# Fitting a minibinder to a RidA family protein

The site on this target, a RidA family protein from Actinomycetes, poses a problem of mixed chemistry. Its helices and loops place small hydrophobic patches among charged side chains and exposed backbone. A binder must cover the greasy parts while compensating any polar group it takes out of water.

Target sequence: MSTGAREDHAAPHATRAPHATRVRVTAEPDWYESAGISLGIRVGGLVFTSGQAPVDERGATVGAGDFEAQARRALANLATVLGRAGSGLDRLVKLTVFVTDMAHQDVFARLRAEYYVAPFPAESFVQVAALADPAWLIEIEAIGAVE

Starting minibinder, 64 residues: MTDEEAERILERLEEDMNIIFPSRNKKGEPRLIVRDKETGKKEEVTVSDDLFEYYLRRQQRLLR

The predicted pose of the binder on its target:
């Protein structure tokens, strides 16, 4: 009796399981490392960012008392995280803007025109009672497209 | 490229454009999204991976 020949070449096996793997977005330095928070997580062709606060790369607040300066820094941090993830502010799916004072909405509307590119993201703009640091006037989280 | 070369390229671009943010397209190609200072129009500028990474580092250190 003889054993049959075996076929040992096949097309690459494609599965959806590797695409469900979560991949951490990194930066050096990472301004959230000491807090134990990822800047973002890539999964399923999307990136989910942490809420981006108006902090420098060491985690220190930038622009205390100055809403526009803080909003610009939070947007810059968000853009950096998205860029490192393979995305960008022009590829946003969903964005949530947290502020501590709704009076700032007209300032942010101006920034929206400066930063956003069509098709514009789905957005919530909401006032909250507090953010994690009382010096923060704004925090922004987002979902971006990677693929 | 060196950081000095990368900075010179960005400075030249910034003479005519405001850089708004970095982005990668769905093919992974690096771009800077810019606004022309004269026309106000947003444009995309394709850049090298080295320049893109330098820009990300510059923005992280930003003291604006």
């Amino acid at each position: 009796m003889s054993t049959g020949a075996r076929e040992d070449h096949a097309a690459p096996h494609a599965t959806r399981a590797p695409h469900a793997t979560r991949v951490r977005v990194t930066a050096e330095p990472d301004w959230y490392e000491s807090a134990g928070i990822s800047l973002g997580i890539r999964v399923g062709g999307l990136v989910f960012t942490s809420g981006q606060a108006p902090v420098d790369e060491r985690g220190a607040t930038v622009g205390a008392g100055d809403f526009e300066a803080q909003a610009r820094r939070a947007l810059a941090n968000l853009a950096t995280v998205l860029g490192r993830a393979g995305s960008g502010l022009d590829r946003l799916v969903k964005l949530t803007v947290f502020v501590t004072d709704m009076a700032h909405q007209d300032v942010f509307a101006r920034l929206r025109a400066e930063y956003y590119v069509a098709p514009f993201p789905a957005e919530s703009f909401v006032q909250v009672a507090a953010l994690a640091d009382p010096a923060w006037l704004i925090e922004i989280e987002a979902i971006g497209a990677v693929e | 490229m060196t950081d000095e070369e990368a900075e010179r390229i960005l400075e030249r671009l910034e003479e005519d454009m405001n850089i708004i943010f970095p982005s990668r397209n769905k093919k992974g190609e690096p771009r800077l999204i810019v606004r022309d200072k004269e026309t106000g129009k947003k444009e995309e500028v394709t850049v090298s991976d080295d320049l893109f990474e330098y820009y990300l580092r510059r923005q992280q250190r930003l003291l604006r």

All structures and binding effects here come from computation, not experiment. Each step alters the incumbent, the best design so far, and is judged against it. Substitutions are always in the binder.

## The binder's tail and third strand

Step 1. The binder's Leu63, in the tail, has no steady contact with the target. Gain, loss or no change from Leu63→Gly?

Prediction: Gain, and Gly63 joins the incumbent. It only grazes the target's Asp56, Val62 and Arg73, which hardly explains the improvement.

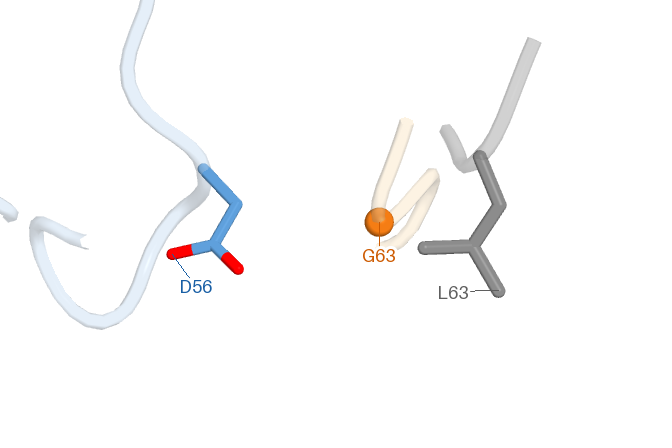
Leu63→Gly near the target's Asp56, with the old side chain gray, the new orange and target residues blue. In every panel, a dashed line is a polar contact in that particular model; the discussion ignores those that don't recur across predictions.

Step 2. The binder's Lys42, on the third strand, hydrogen-bonds to the backbone of the target's Ala113, Glu114 and Tyr116. Does Lys42→Gly compromise recognition of the target?

Prediction: Yes, modelled recognition is compromised, and Lys42 stays. Glycine makes no lasting contact. The backbone carbonyls at this target helix end probably favor a positive hydrogen-bond donor.

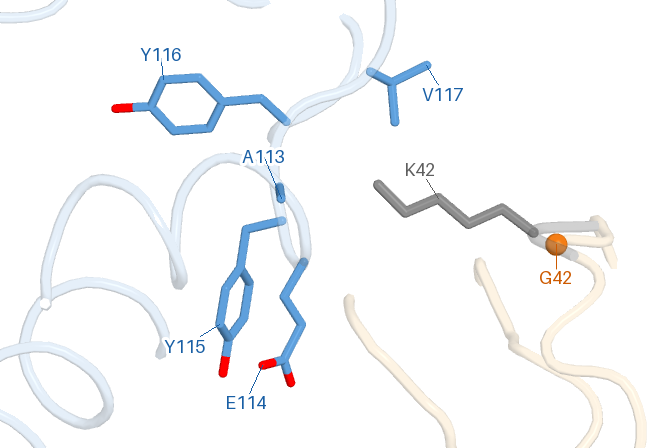
Lys42→Gly beside the target's Ala113 through Val117.

## The first strand and the second helix

Step 3. The binder's Phe21, on the first strand, rests against the target's Leu89, Asp90 and Val117, while its Gly63 skims the surface. What do Phe21→Ile and Gly63→Gln do to the strength of the complex?

Prediction: They are expected to weaken it greatly, and the incumbent stands. No reliable bound arrangement emerges. Losing the ring's broad surface is a plausible cause, but the two effects cannot be separated.

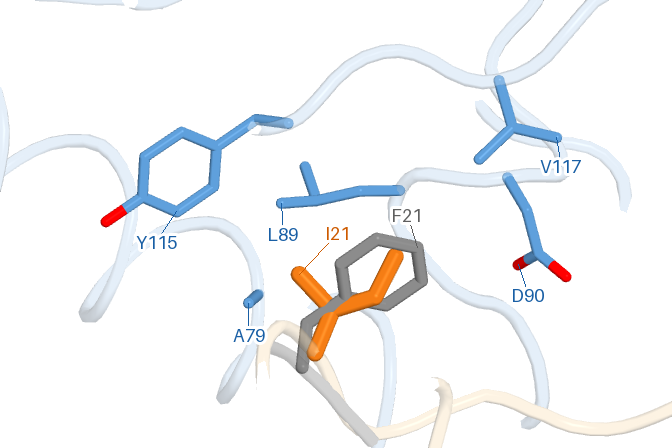
Phe21→Ile, with the variant laid onto the earlier design's pose, near the target's Leu89, Asp90 and Val117.

Step 4. The binder's Glu53, on the second helix, forms a salt bridge with the target's Arg84, and its Phe21 covers the same patch as before. Gain, loss or no change from Phe21→Ile with Glu53→Asp?

Prediction: A large loss, so neither is kept. The binder cannot be placed with confidence. Aspartate keeps the charge but shortens the reach, although the isoleucine shared with step 3 is also suspect.

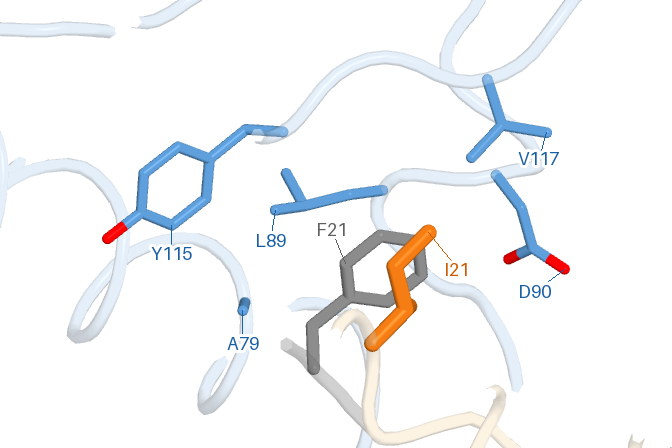
Phe21→Ile among the target's Ala79, Leu89, Asp90, Tyr115 and Val117.

Step 5. The binder's Gln60, on the second helix, hydrogen-bonds to the target's Pro29 backbone and Arg84 and lies against its Trp31 and Thr80. Does Gln60→Met, together with Phe21→Ala over the target's Leu89, compromise recognition?

Prediction: Yes, severely in the model, and both are discarded. No trustworthy pose remains. Alanine gives up the ring and methionine the amide's hydrogen bonds, so either could be responsible.

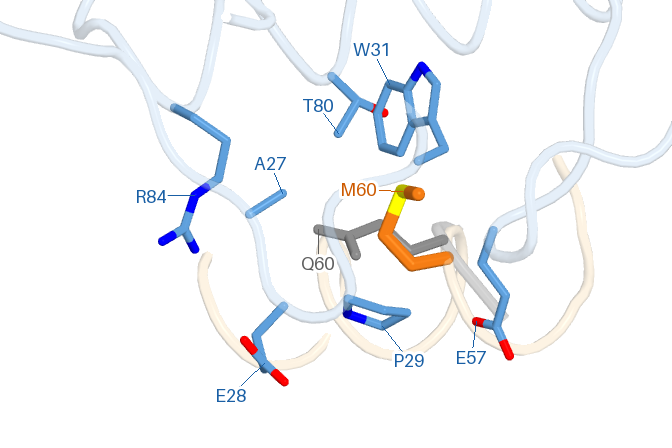
Gln60→Met near the target's Pro29, Trp31, Thr80 and Arg84.

Step 6. The binder's loop residue Lys26 leans on the target's Glu147, and its second-helix Gln59 brushes the target's Arg73 and Thr80. What do Lys26→Arg and Gln59→Leu do to the strength of the complex?

Prediction: They strengthen the modelled complex, and both carry forward. Arg26 keeps the old contact, while Leu59 settles against the target's Ala76 and Thr80. The binder's Leu56 also reaches the target's Gly83, and its Gln60 hydrogen-bonds to the target's Glu57. Leucine plausibly suits this helix face of small side chains, though its contribution is not isolated.

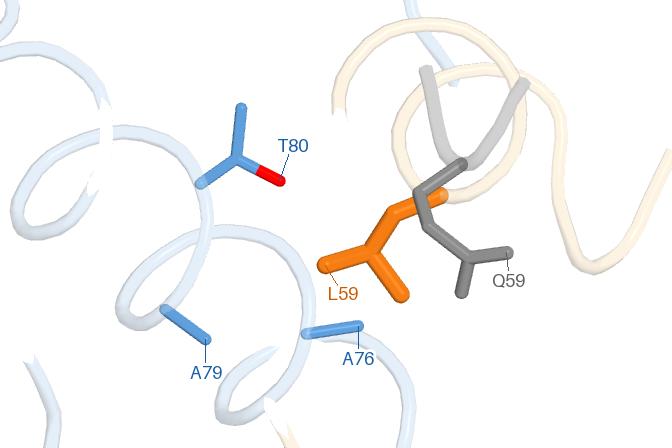
Gln59→Leu against the target's Ala76, Ala79 and Thr80.

Step 7. The binder's first-strand Arg24 touches the target's Gly86 and uses its backbone to hydrogen-bond with the target's Ser87 and Arg91. On the binder's second helix, the Leu62 backbone bonds to the target's Arg73. Gain, loss or no change from Arg24→Tyr with Leu62→Asp?

Prediction: Gain, and both enter the incumbent. Tyr24 lies across the target's Gly83, Gly86 and Ser87, trading the Ser87 hydrogen bond for one to the Gly83 backbone and keeping the bond to Arg91. Asp62 scarcely meets the target's Arg73. The binder's Asn25 and Arg61 gain contacts with the target's Arg91 and Glu57, respectively, while its Arg26 and Gln60 release the target's Glu147 and Arg84. Glycines may offer the ring a flat bed, but the credit belongs to the pair.

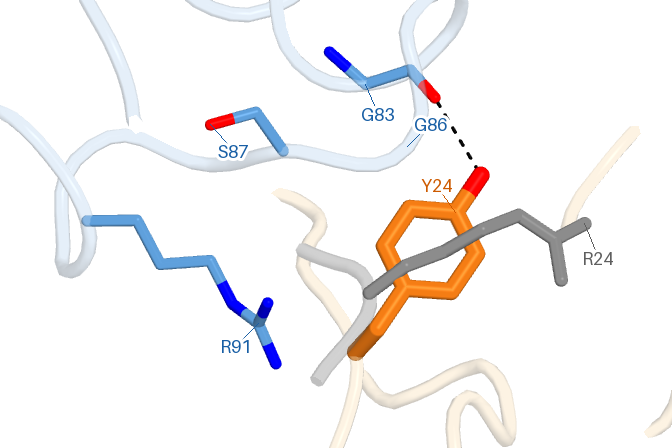
Arg24→Tyr beside the target's Gly83, Gly86, Ser87 and Arg91.

## The strands against the target's loops

Step 8. Next to the binder's Phe21 and its hydrophobic patch, Pro22 lightly touches the target's Ala79, Ser87 and Gly88. Do Phe21→Leu and Pro22→Thr compromise recognition?

Prediction: Yes, computed recognition suffers badly, and the incumbent holds. The model finds no dependable placement. Removing proline's backbone restraint may compound the loss of the ring.

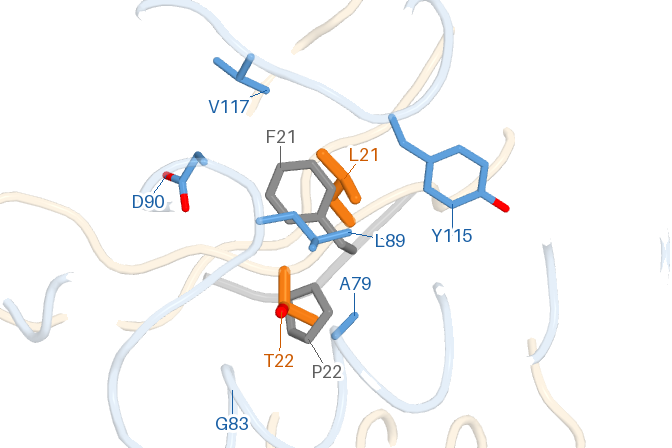
Phe21→Leu and Pro22→Thr near the target's Ala79, Gly83, Leu89 and Val117.

Step 9. The binder's Ser23, on the first strand, hydrogen-bonds to the target's Asp90. What does Ser23→Arg do to the strength of the complex?

Prediction: It sharply lowers the expected strength, so serine stays. Arginine forms a salt bridge with the target's Asp90 but also approaches its positive Arg91, and the binder's Tyr24 loses its hold on the target's Gly83 and Ser87. Repulsion and bulk probably cost more than the new ion pair returns.

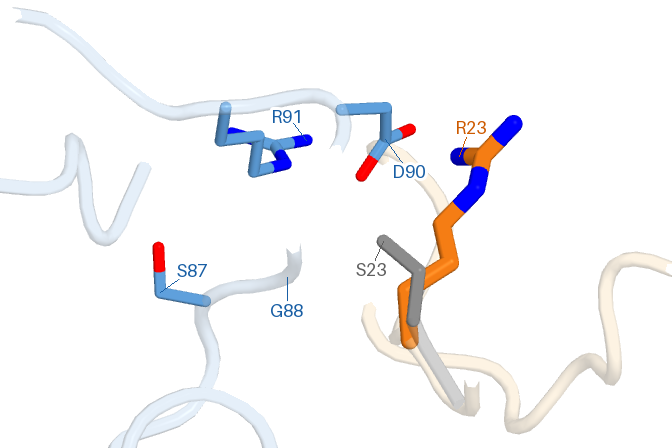
Ser23→Arg beside the target's Ser87, Gly88, Asp90 and Arg91.

Step 10. The binder's Pro22 makes only glancing contact, and its Lys42 bonds to the backbone of the target's Ala113, Glu114 and Tyr116. Gain, loss or no change from Pro22→Leu with Lys42→Arg?

Prediction: A large loss, and neither is adopted. Arg42 preserves those bonds and adds contact with the target's Val117, while Leu22 still only skims the surface. The binder's Tyr24 loses packing, and its Asn25 loses the bond to the target's Arg91. This suggests that proline shapes the first strand, without clearing the arginine.

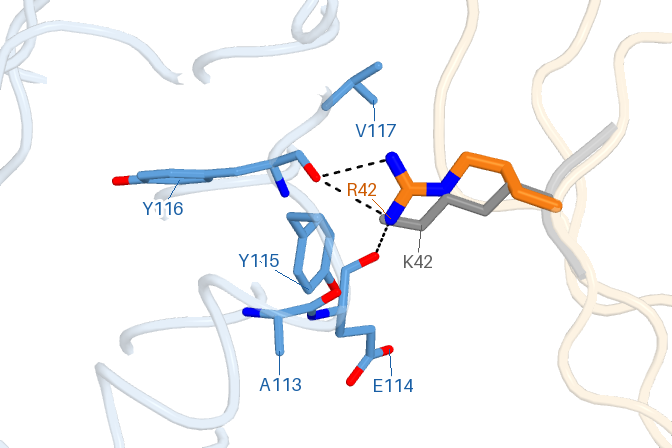
Lys42→Arg beside the target's Ala113 through Val117.

## Across the helix face and the loop patch

Step 11. On the binder's second helix, Glu53 pairs with the target's Arg84, and Arg61 rests on the target's Glu57. Do Glu53→Arg and Arg61→Ala compromise recognition?

Prediction: Yes, predicted recognition falls steeply, and the incumbent remains. No convincing complex forms. A positive charge facing the target's Arg84 is a likely cause, though trimming the binder's Arg61 may contribute.

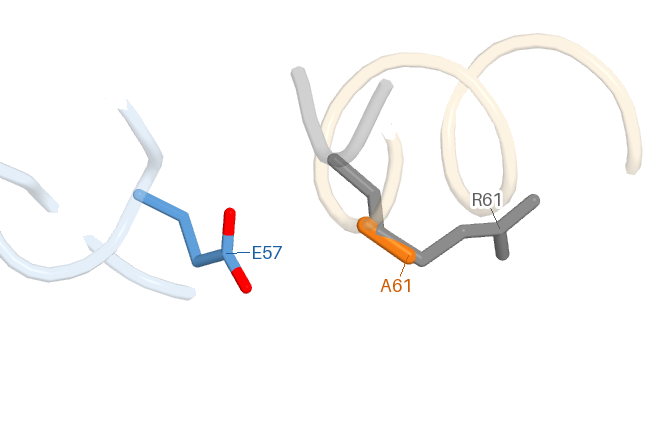
Arg61→Ala next to the target's Glu57.

Step 12. The binder's Phe21 covers the target's Leu89, Asp90 and Val117, and its Tyr24 covers the target's Gly83, Gly86 and Ser87. What do Phe21→His and Tyr24→Lys do to the strength of the complex?

Prediction: They weaken the computed complex and are dropped. His21 no longer reaches the target's Val117. Lys24 loses the target's Gly83, though it restores the backbone bond to Ser87. Both seem to cover less surface than their predecessors, and either may account for the decline.

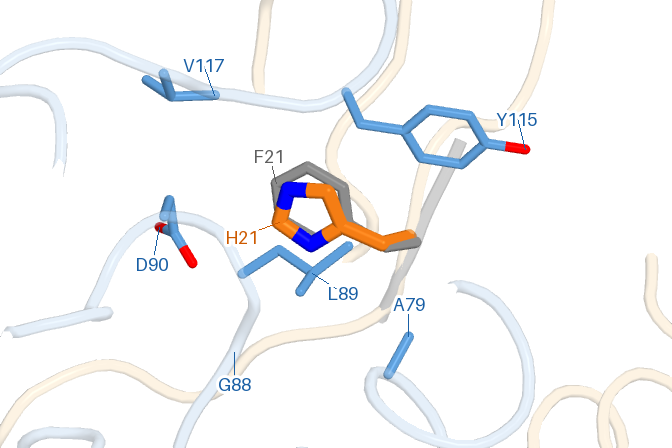
Phe21→His near the target's Leu89, Asp90, Tyr115 and Val117.

Step 13. The binder's Arg26 now just grazes the target's Arg91, while its Leu59 sits on the target's Ala76, Ala79 and Thr80. Gain, loss or no change from Arg26→Lys with Leu59→Tyr?

Prediction: A large loss, leaving the incumbent in place. Lys26 grazes the same residue, but Tyr59 loses the target's Thr80, and the binder's Leu56 slips off the target's Arg84. Tyrosine may be too bulky between the helices, although it is not tested alone.

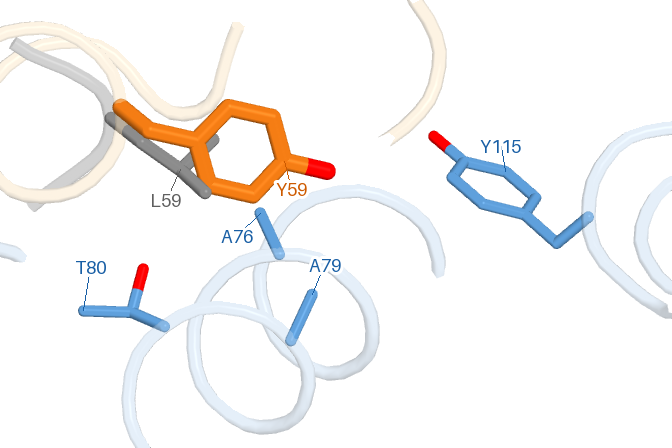
Leu59→Tyr near the target's Ala76, Ala79, Thr80 and Tyr115.

Step 14. The binder's Phe21 spans the target's Leu89, Asp90 and Val117. Does Phe21→Asn alone compromise recognition?

Prediction: Yes, recognition is expected to suffer, and phenylalanine stays. Of those partners, asparagine retains only Leu89. A short polar amide is probably poor cover for a largely hydrophobic patch.

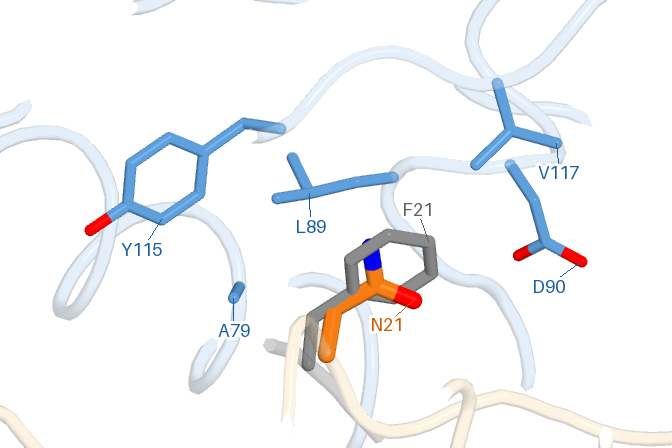
Phe21→Asn near the target's Leu89, Asp90 and Val117.

Step 15. The binder's Phe21 starts from those same contacts. What does Phe21→Leu alone do to the strength of the complex?

Prediction: It weakens the modelled complex and is not retained. Leucine meets the target's Asp90 and Tyr115 but misses Leu89 and Val117, and the binder's Lys42 loses its bond to the target's Ala113. Hydrophobicity apparently cannot replace the ring's shape and reach. The steeper fall in step 8 hints that Pro22→Thr adds harm, though the incumbent differs there.

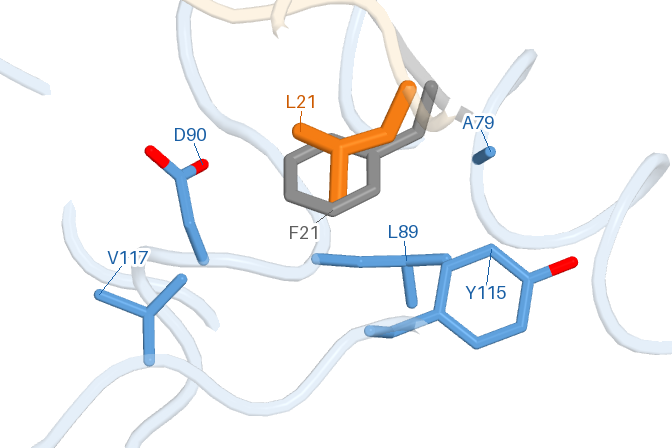
Phe21→Leu near the target's Leu89, Asp90, Tyr115 and Val117.

Step 16. The binder's Glu53 is salt-bridged to the target's Arg84. Gain, loss or no change from Glu53→Lys?

Prediction: A large loss, so glutamate stays. The binder has no credible docked position, presumably because attraction becomes repulsion. This single substitution supports the charge explanation offered in step 11.

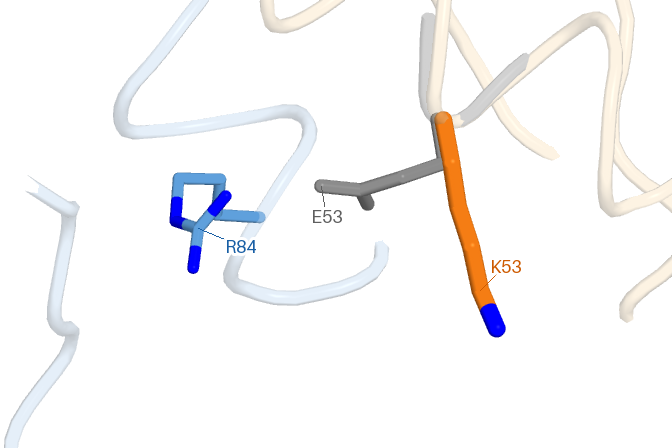
Glu53→Lys opposite the target's Arg84.

Step 17. The binder's Ile20, on the first strand, lies against the target's Tyr115. Does Ile20→Val compromise recognition?

Prediction: No, modelled recognition is about the same, and the incumbent keeps Ile20. Valine maintains the contact, suggesting that isoleucine's extra carbon adds little.

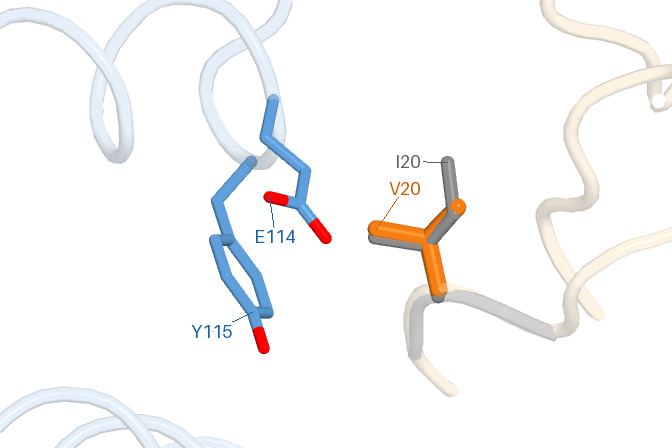
Ile20→Val beside the target's Glu114 and Tyr115.

## The whole interface

The best design is the incumbent from step 7, carrying Arg24→Tyr, Lys26→Arg, Gln59→Leu, Leu62→Asp and Leu63→Gly. It is predicted to be far better than the starting design, with a confidently modelled interface.

Final sequence: MTDEEAERILERLEEDMNIIFPSYNRKGEPRLIVRDKETGKKEEVTVSDDLFEYYLRRLQRDGR

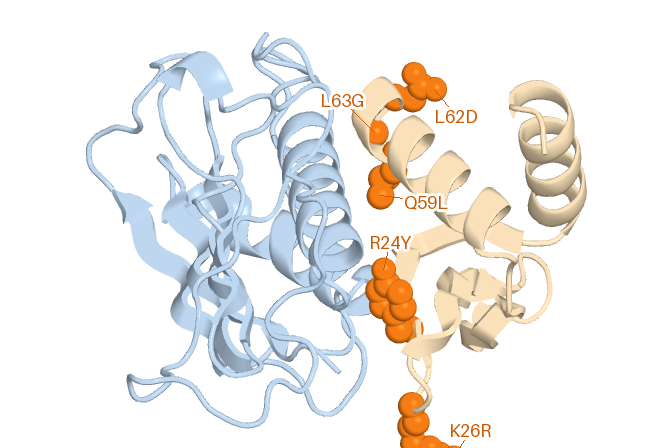
The final complex, with the target pale blue, the binder pale orange and side chains that differ from the start as orange spheres.

The predictions most directly favor four binder residues, each tested alone: Phe21 over the target's Leu89 and Val117, a small polar Ser23 at the target's Asp90, a positive Lys42 at the target's backbone around Glu114, and a negative Glu53 facing the target's Arg84. Binder position 20 accepts either isoleucine or valine.

With less certainty, since the evidence comes from paired substitutions, they favor the binder's Pro22 to shape the strand, Tyr24 across the target's glycines, Leu59 on the target's alanine-rich helix face, and Gln60 to hydrogen-bond with the backbone near the target's Pro29.

They disfavor a smaller side chain at binder position 21, a missing one at 42, a positive charge at 23 or 53, and possibly a bulky ring at 59. Even a new salt bridge is best avoided when it brings like charges together and displaces a neighbor's packing.